# Mutational analysis of a minibinder against the ATP synthase epsilon chain

The target is the ATP synthase epsilon chain from Lachnospiraceae.

Target sequence: MANVNTFGLQVMSINGIFFDGRAASITLPCSDGELCIQSHHEEMWVAIYAGEIKIRKPDGEVVTGVCGNGSVQFANNRCLVLADTIERPEDIDIRRAKEALEVAKERMRQKNSIAEYKMSQAAMARALSRLKATNKRIGGLD

Starting binder sequence: MRLLRRIRRFLRRVIRVLERFLFAKARGEEEAVEEEREEIEKARKAAEEFLEETGGDPKEFEELAKKASVIELLFAEFQFLTEILEKNR

All structures and their consequences for binding are computed, and none has been tested by experiment.

## 1. Ile15Phe + Phe78Leu

Binder Ile15, in helix 1, touches target Trp45 and Leu80, while binder Phe78, in helix 4, touches target Trp45 and Ser71. Predicted binding is greatly improved, and this variant becomes the template for further mutations. Phe15 spans target Trp45, Ser71, Val72, Gln73, Leu80 and Leu82, whereas Leu78 only grazes the surface. The new ring probably covers this largely hydrophobic strand surface more fully, although the two contributions cannot be separated.

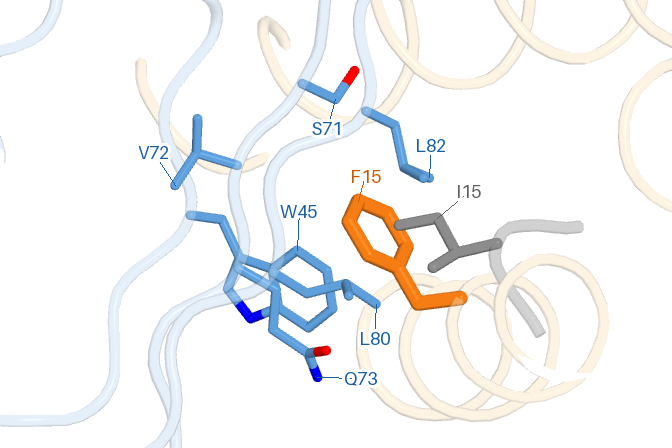
Ile15Phe (old side chain gray, new orange) is shown with target Trp45, Ser71, Leu80 and Leu82 (blue). Here and below, any dashes link polar atoms that lie close in one sampled model; the description keeps to bonds found in a majority of the models.

## 2. Glu72Arg + Phe75Met

Both binder residues lie in helix 4 and contact target Ile14, with Phe75 also reaching target Leu82 and Ala83. The pair is predicted to be strongly deleterious. Both replacements still touch Ile14, but Met75 loses target Leu82. A flexible chain may substitute poorly for the ring, and the charge reversal could also contribute.

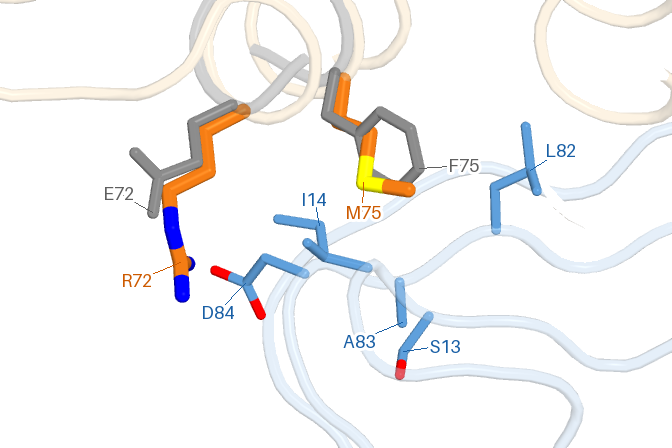
Glu72Arg + Phe75Met is shown with target Ile14, Leu82 and Ala83.

## 3. Phe23Leu + Leu85Gln

In binder helix 1, Phe23 rests against target Gln10, Met12, Ile17 and Asp20; in helix 4, Leu85 meets target Trp45. Predicted binding is sharply reduced. No reliable placement of the binder emerges, perhaps because two hydrophobic contacts are weakened at once.

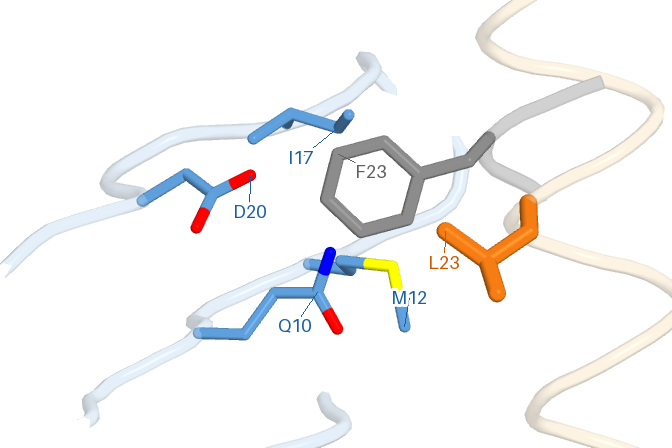
Phe23Leu is shown with target Gln10, Met12, Ile17 and Asp20.

## 4. Phe15Leu + Lys25Met

Within binder helix 1, Phe15 covers the patch around target Trp45, and Lys25 brushes target Ile14. The mutations are predicted to be highly deleterious. The bound arrangement becomes uncertain. Since Lys25 has so little contact, loss of the ring is the likelier cause.

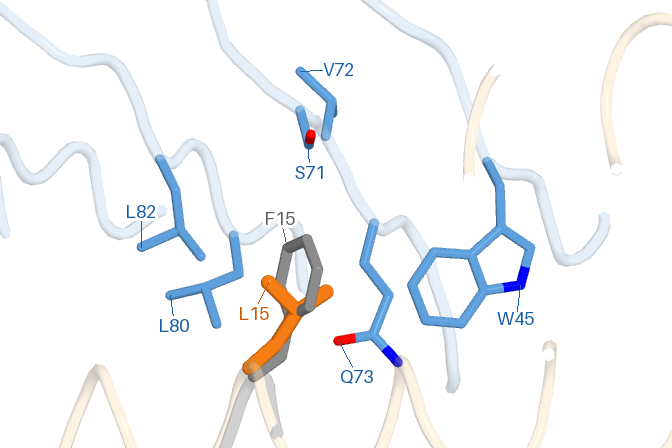
Phe15Leu is overlaid on the template's pose beside target Trp45, Leu80 and Leu82.

## 5. Phe15Lys + Leu22Val

Binder Phe15, on the target Trp45 patch, is mutated with Leu22, a helix 1 residue touching target Met12 and Ile14. A large reduction in predicted binding follows. The complex cannot be modeled with confidence. Burying a charge and shortening a hydrophobic side chain are both plausible costs.

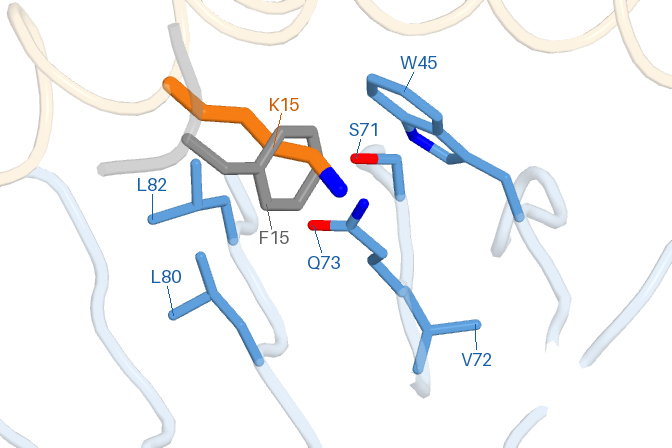
Phe15Lys is shown with target Trp45, Ser71, Leu80 and Leu82.

## 6. Gln79His

Binder Gln79, in helix 4, touches target Asn69 and hydrogen bonds to the target Ile48 backbone, while its own backbone bonds to target Ser71. The mutation is predicted to be beneficial and joins the template. His79 preserves these interactions and adds packing with target Ala47, Tyr49 and Gly70. Its ring appears to supply a flat packing surface without sacrificing hydrogen bonding.

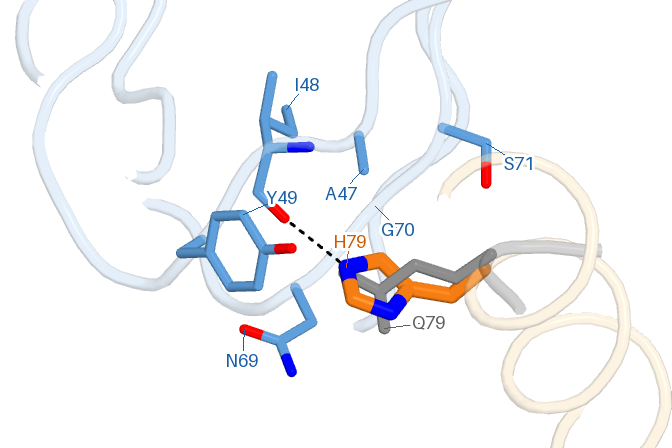
Gln79His is shown with target Ala47, Ile48, Tyr49, Asn69, Gly70 and Ser71.

## 7. Phe75Leu + Leu81Met

In binder helix 4, Phe75 contacts target Ile14, Leu82, Ala83 and Asp84, whereas Leu81 has no persistent partner. Predicted binding is reduced. Leu75 retains only Ile14, and Met81 remains unengaged, suggesting that leucine is too small to bridge the surface covered by the ring.

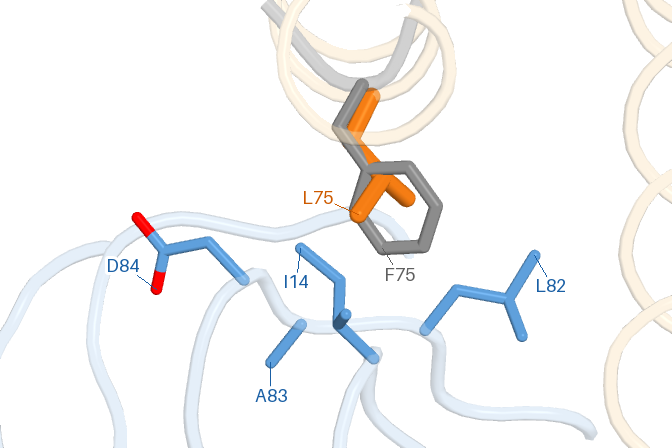
Phe75Leu is shown in the variant's pose with target Ile14, Leu82, Ala83 and Asp84.

## 8. Glu19Arg

Binder Glu19, in helix 1, touches target Gln10 and Met12, hydrogen bonds to the former, and forms a salt bridge with target Arg78. The charge reversal is predicted to be neutral, so the template stands. Arg19 loses the salt bridge but keeps the other contacts, which suggests that the ion pair is dispensable.

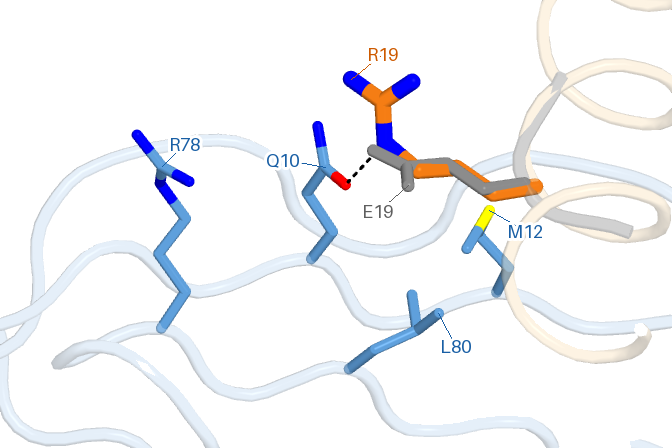
Glu19Arg is shown with target Gln10, Met12, Arg78 and Leu80.

## 9. Thr54Gln + Phe75Leu

Thr54, in binder helix 2, lacks a stable target contact; binder Phe75 bridges target Ile14, Leu82, Ala83 and Asp84. This combination is predicted to be deleterious. The binder shifts, Gln54 grazes target Thr134, and Leu75 again keeps only Ile14. Similar losses with two different companion mutations implicate Phe75Leu.

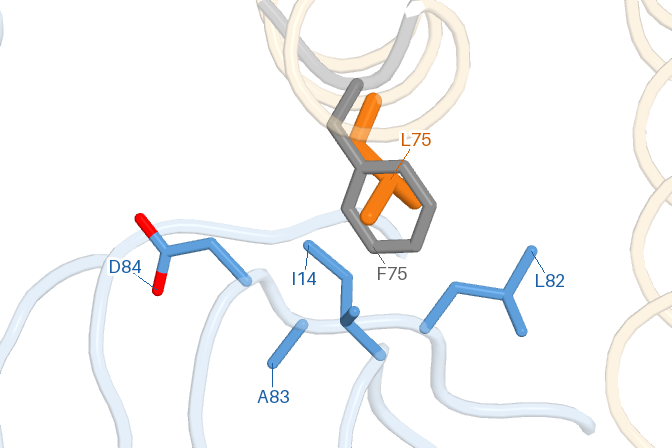
Phe75Leu appears in the variant's pose beside target Ile14, Leu82, Ala83 and Asp84.

## 10. Glu60Ala

Glu60, in binder helix 3, makes no lasting target contact in the template. With alanine here, predicted binding is reduced. Ala60 lightly touches target Ser113 and Ala115. Binder His79 exchanges its hydrogen bonds with target Ile48 and Ser71 for one to the Gly70 backbone, and binder Glu83 gains a salt bridge with target Lys118. These mixed changes do not clearly explain the result.

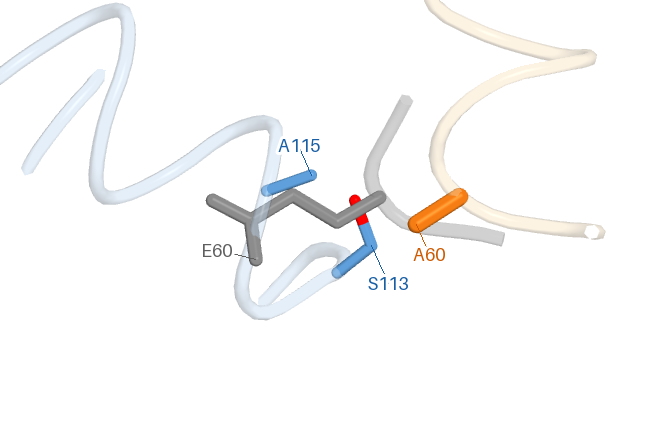
Glu60Ala is shown in the variant's pose with target Ser113 and Ala115.

## 11. Thr82Val

Binder Thr82, in helix 4, sits against target Trp45, Val46 and Ala47 and hydrogen bonds to target Ser71. Predicted binding is essentially unchanged, and the template is kept. In a shifted pose, Val82 maintains the packing without the hydrogen bond, while binder His79 gains a bond to the target Gly70 backbone. The shared branched shape may matter more than the hydroxyl.

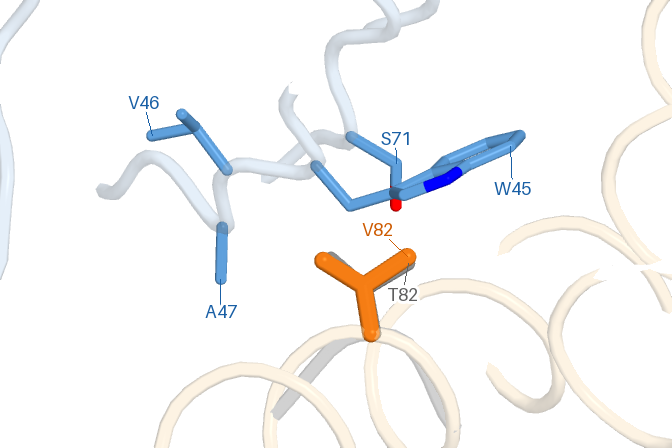
Thr82Val is shown in the variant's pose with target Trp45, Val46, Ala47 and Ser71.

## 12. Glu19Arg + Thr82Val

Besides their packing contacts, binder Glu19 bonds to target Gln10 and Arg78, and binder Thr82 to target Ser71. Although individually neutral, the mutations together are predicted to be beneficial, and both enter the template. Arg19 keeps the Gln10 hydrogen bond and touches target Leu80 instead of Met12. Val82 retains the packing of threonine, and binder His79 again bonds to the target Gly70 backbone. A subtle reseating of the two helices is possible, but the contacts offer no firm explanation.

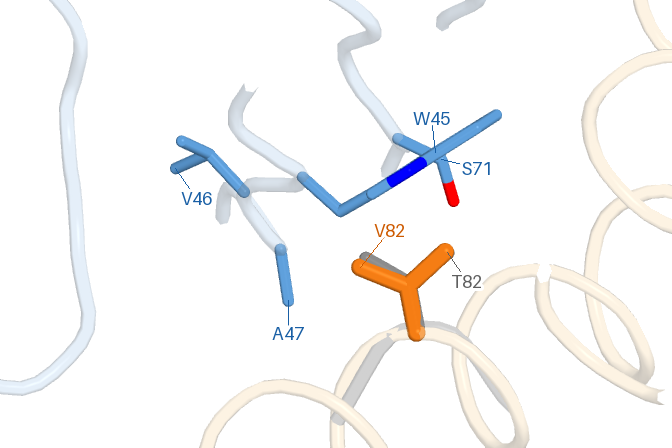
Thr82Val appears in the double variant's pose beside target Trp45, Val46, Ala47 and Ser71.

## 13. Leu64Tyr

Leu64, in binder helix 3, contacts Met119 in a target loop. The mutation is predicted to be neutral and is not retained. The binder repositions and Tyr64 finds no consistent partner, so this contact probably contributes little.

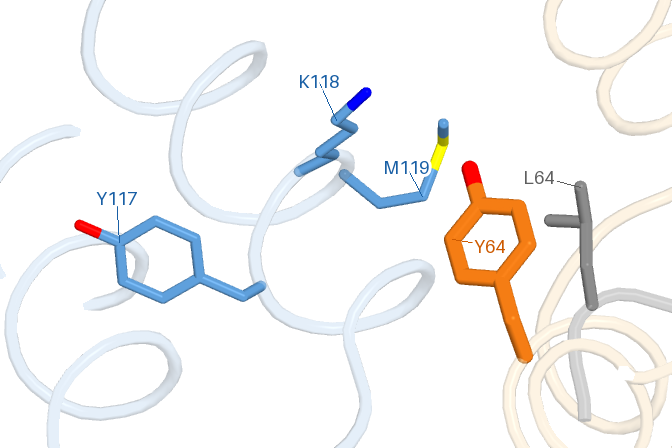
Leu64Tyr is shown with target Tyr117, Lys118 and Met119.

## 14. Phe23Ile + Glu83Ile

Binder Phe23 covers target Gln10, Met12, Ile17 and Asp20, while Glu83, in binder helix 4, hydrogen bonds to target Tyr49. Predicted binding is severely reduced. No dependable pose is obtained. As in variant 3, an aliphatic residue may fail to replace the ring, though isoleucine at position 83 also removes a hydrogen-bonding group.

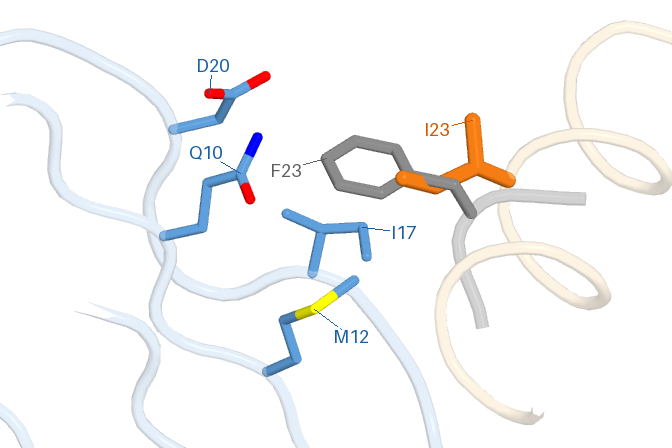
Phe23Ile is overlaid on the template's pose beside target Gln10, Met12, Ile17 and Asp20.

## 15. Phe15Asn + Glu86Val

Binder Phe15 occupies the target Trp45 patch. Glu86, in binder helix 4, touches target Val46 and Ala47 and hydrogen bonds to the latter's backbone. The variant is predicted to be strongly deleterious. Its position on the target is unresolved. Small, polar asparagine probably suits the patch poorly, and valine cannot form a side-chain hydrogen bond.

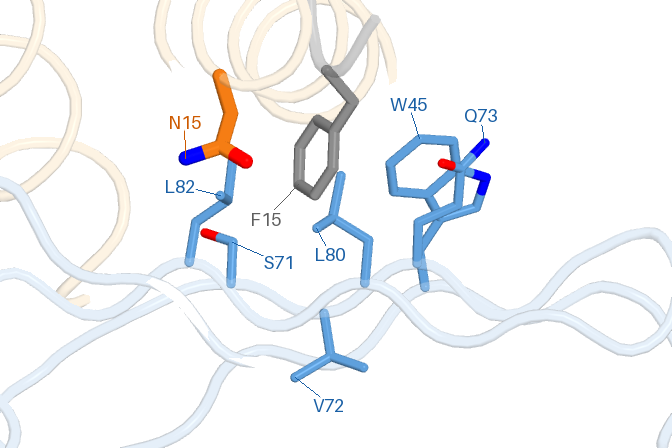
Phe15Asn is overlaid on the template's pose beside target Trp45, Leu80 and Leu82.

## 16. Ala68Leu

Ala68 lies in a binder loop without regular target contact. Predicted binding is about the same, and the mutation is not adopted. The pose shifts and binder Leu22 loses target Ile14, but Leu68 remains off the interface, where its extra bulk presumably has nothing to engage.

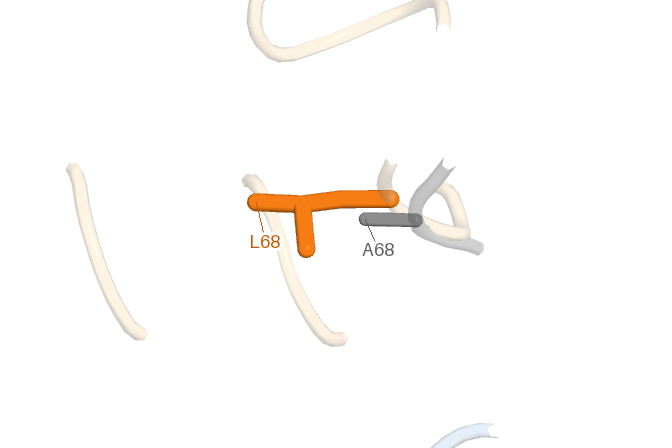
Ala68Leu is shown in the variant's pose, with no target residue near enough to draw.

## Final design and interface preferences

The best design is variant 12, which carries Ile15Phe + Glu19Arg + Phe78Leu + Gln79His + Thr82Val. Its predicted binding is greatly improved over the start, and its interface is modeled with confidence.

Final binder sequence: MRLLRRIRRFLRRVFRVLRRFLFAKARGEEEAVEEEREEIEKARKAAEEFLEETGGDPKEFEELAKKASVIELLFAELHFLVEILEKNR

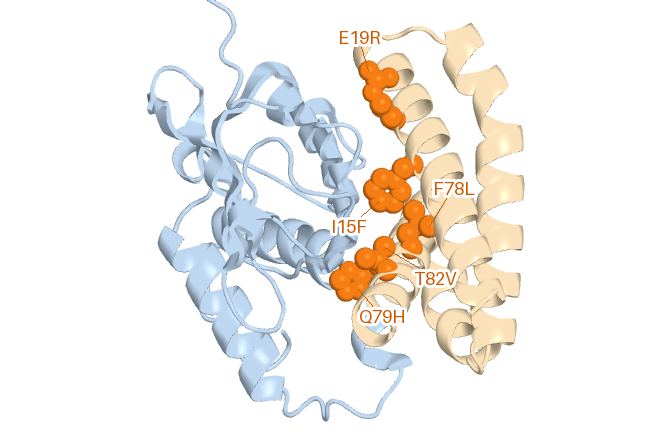
The final complex is shown with the target pale blue, the binder pale orange and the mutated side chains as orange spheres.

The predictions favor a binder whose helices 1 and 4 present three phenylalanines: Phe15 on the strand surface around target Trp45, Phe23 beside target Met12 and Ile17, and Phe75 between target Ile14 and Leu82. Every variant that replaces one of them with an aliphatic, polar or charged residue fares worse. Such replacements are best avoided, although each is tested only alongside a second mutation.

Around these rings, the models prefer histidine to glutamine at binder position 79, where it combines packing with hydrogen bonding. Arginine at position 19 and valine at position 82 help only as a pair. Binder Leu22 and Leu85 add hydrophobic packing, and Glu83 and Glu86 bond to target Tyr49 and the Ala47 backbone; keeping them is prudent, though their individual importance is unresolved. Glutamate is favored over alanine at binder position 60 for unclear reasons, while added bulk at positions 64 and 68 brings no predicted gain.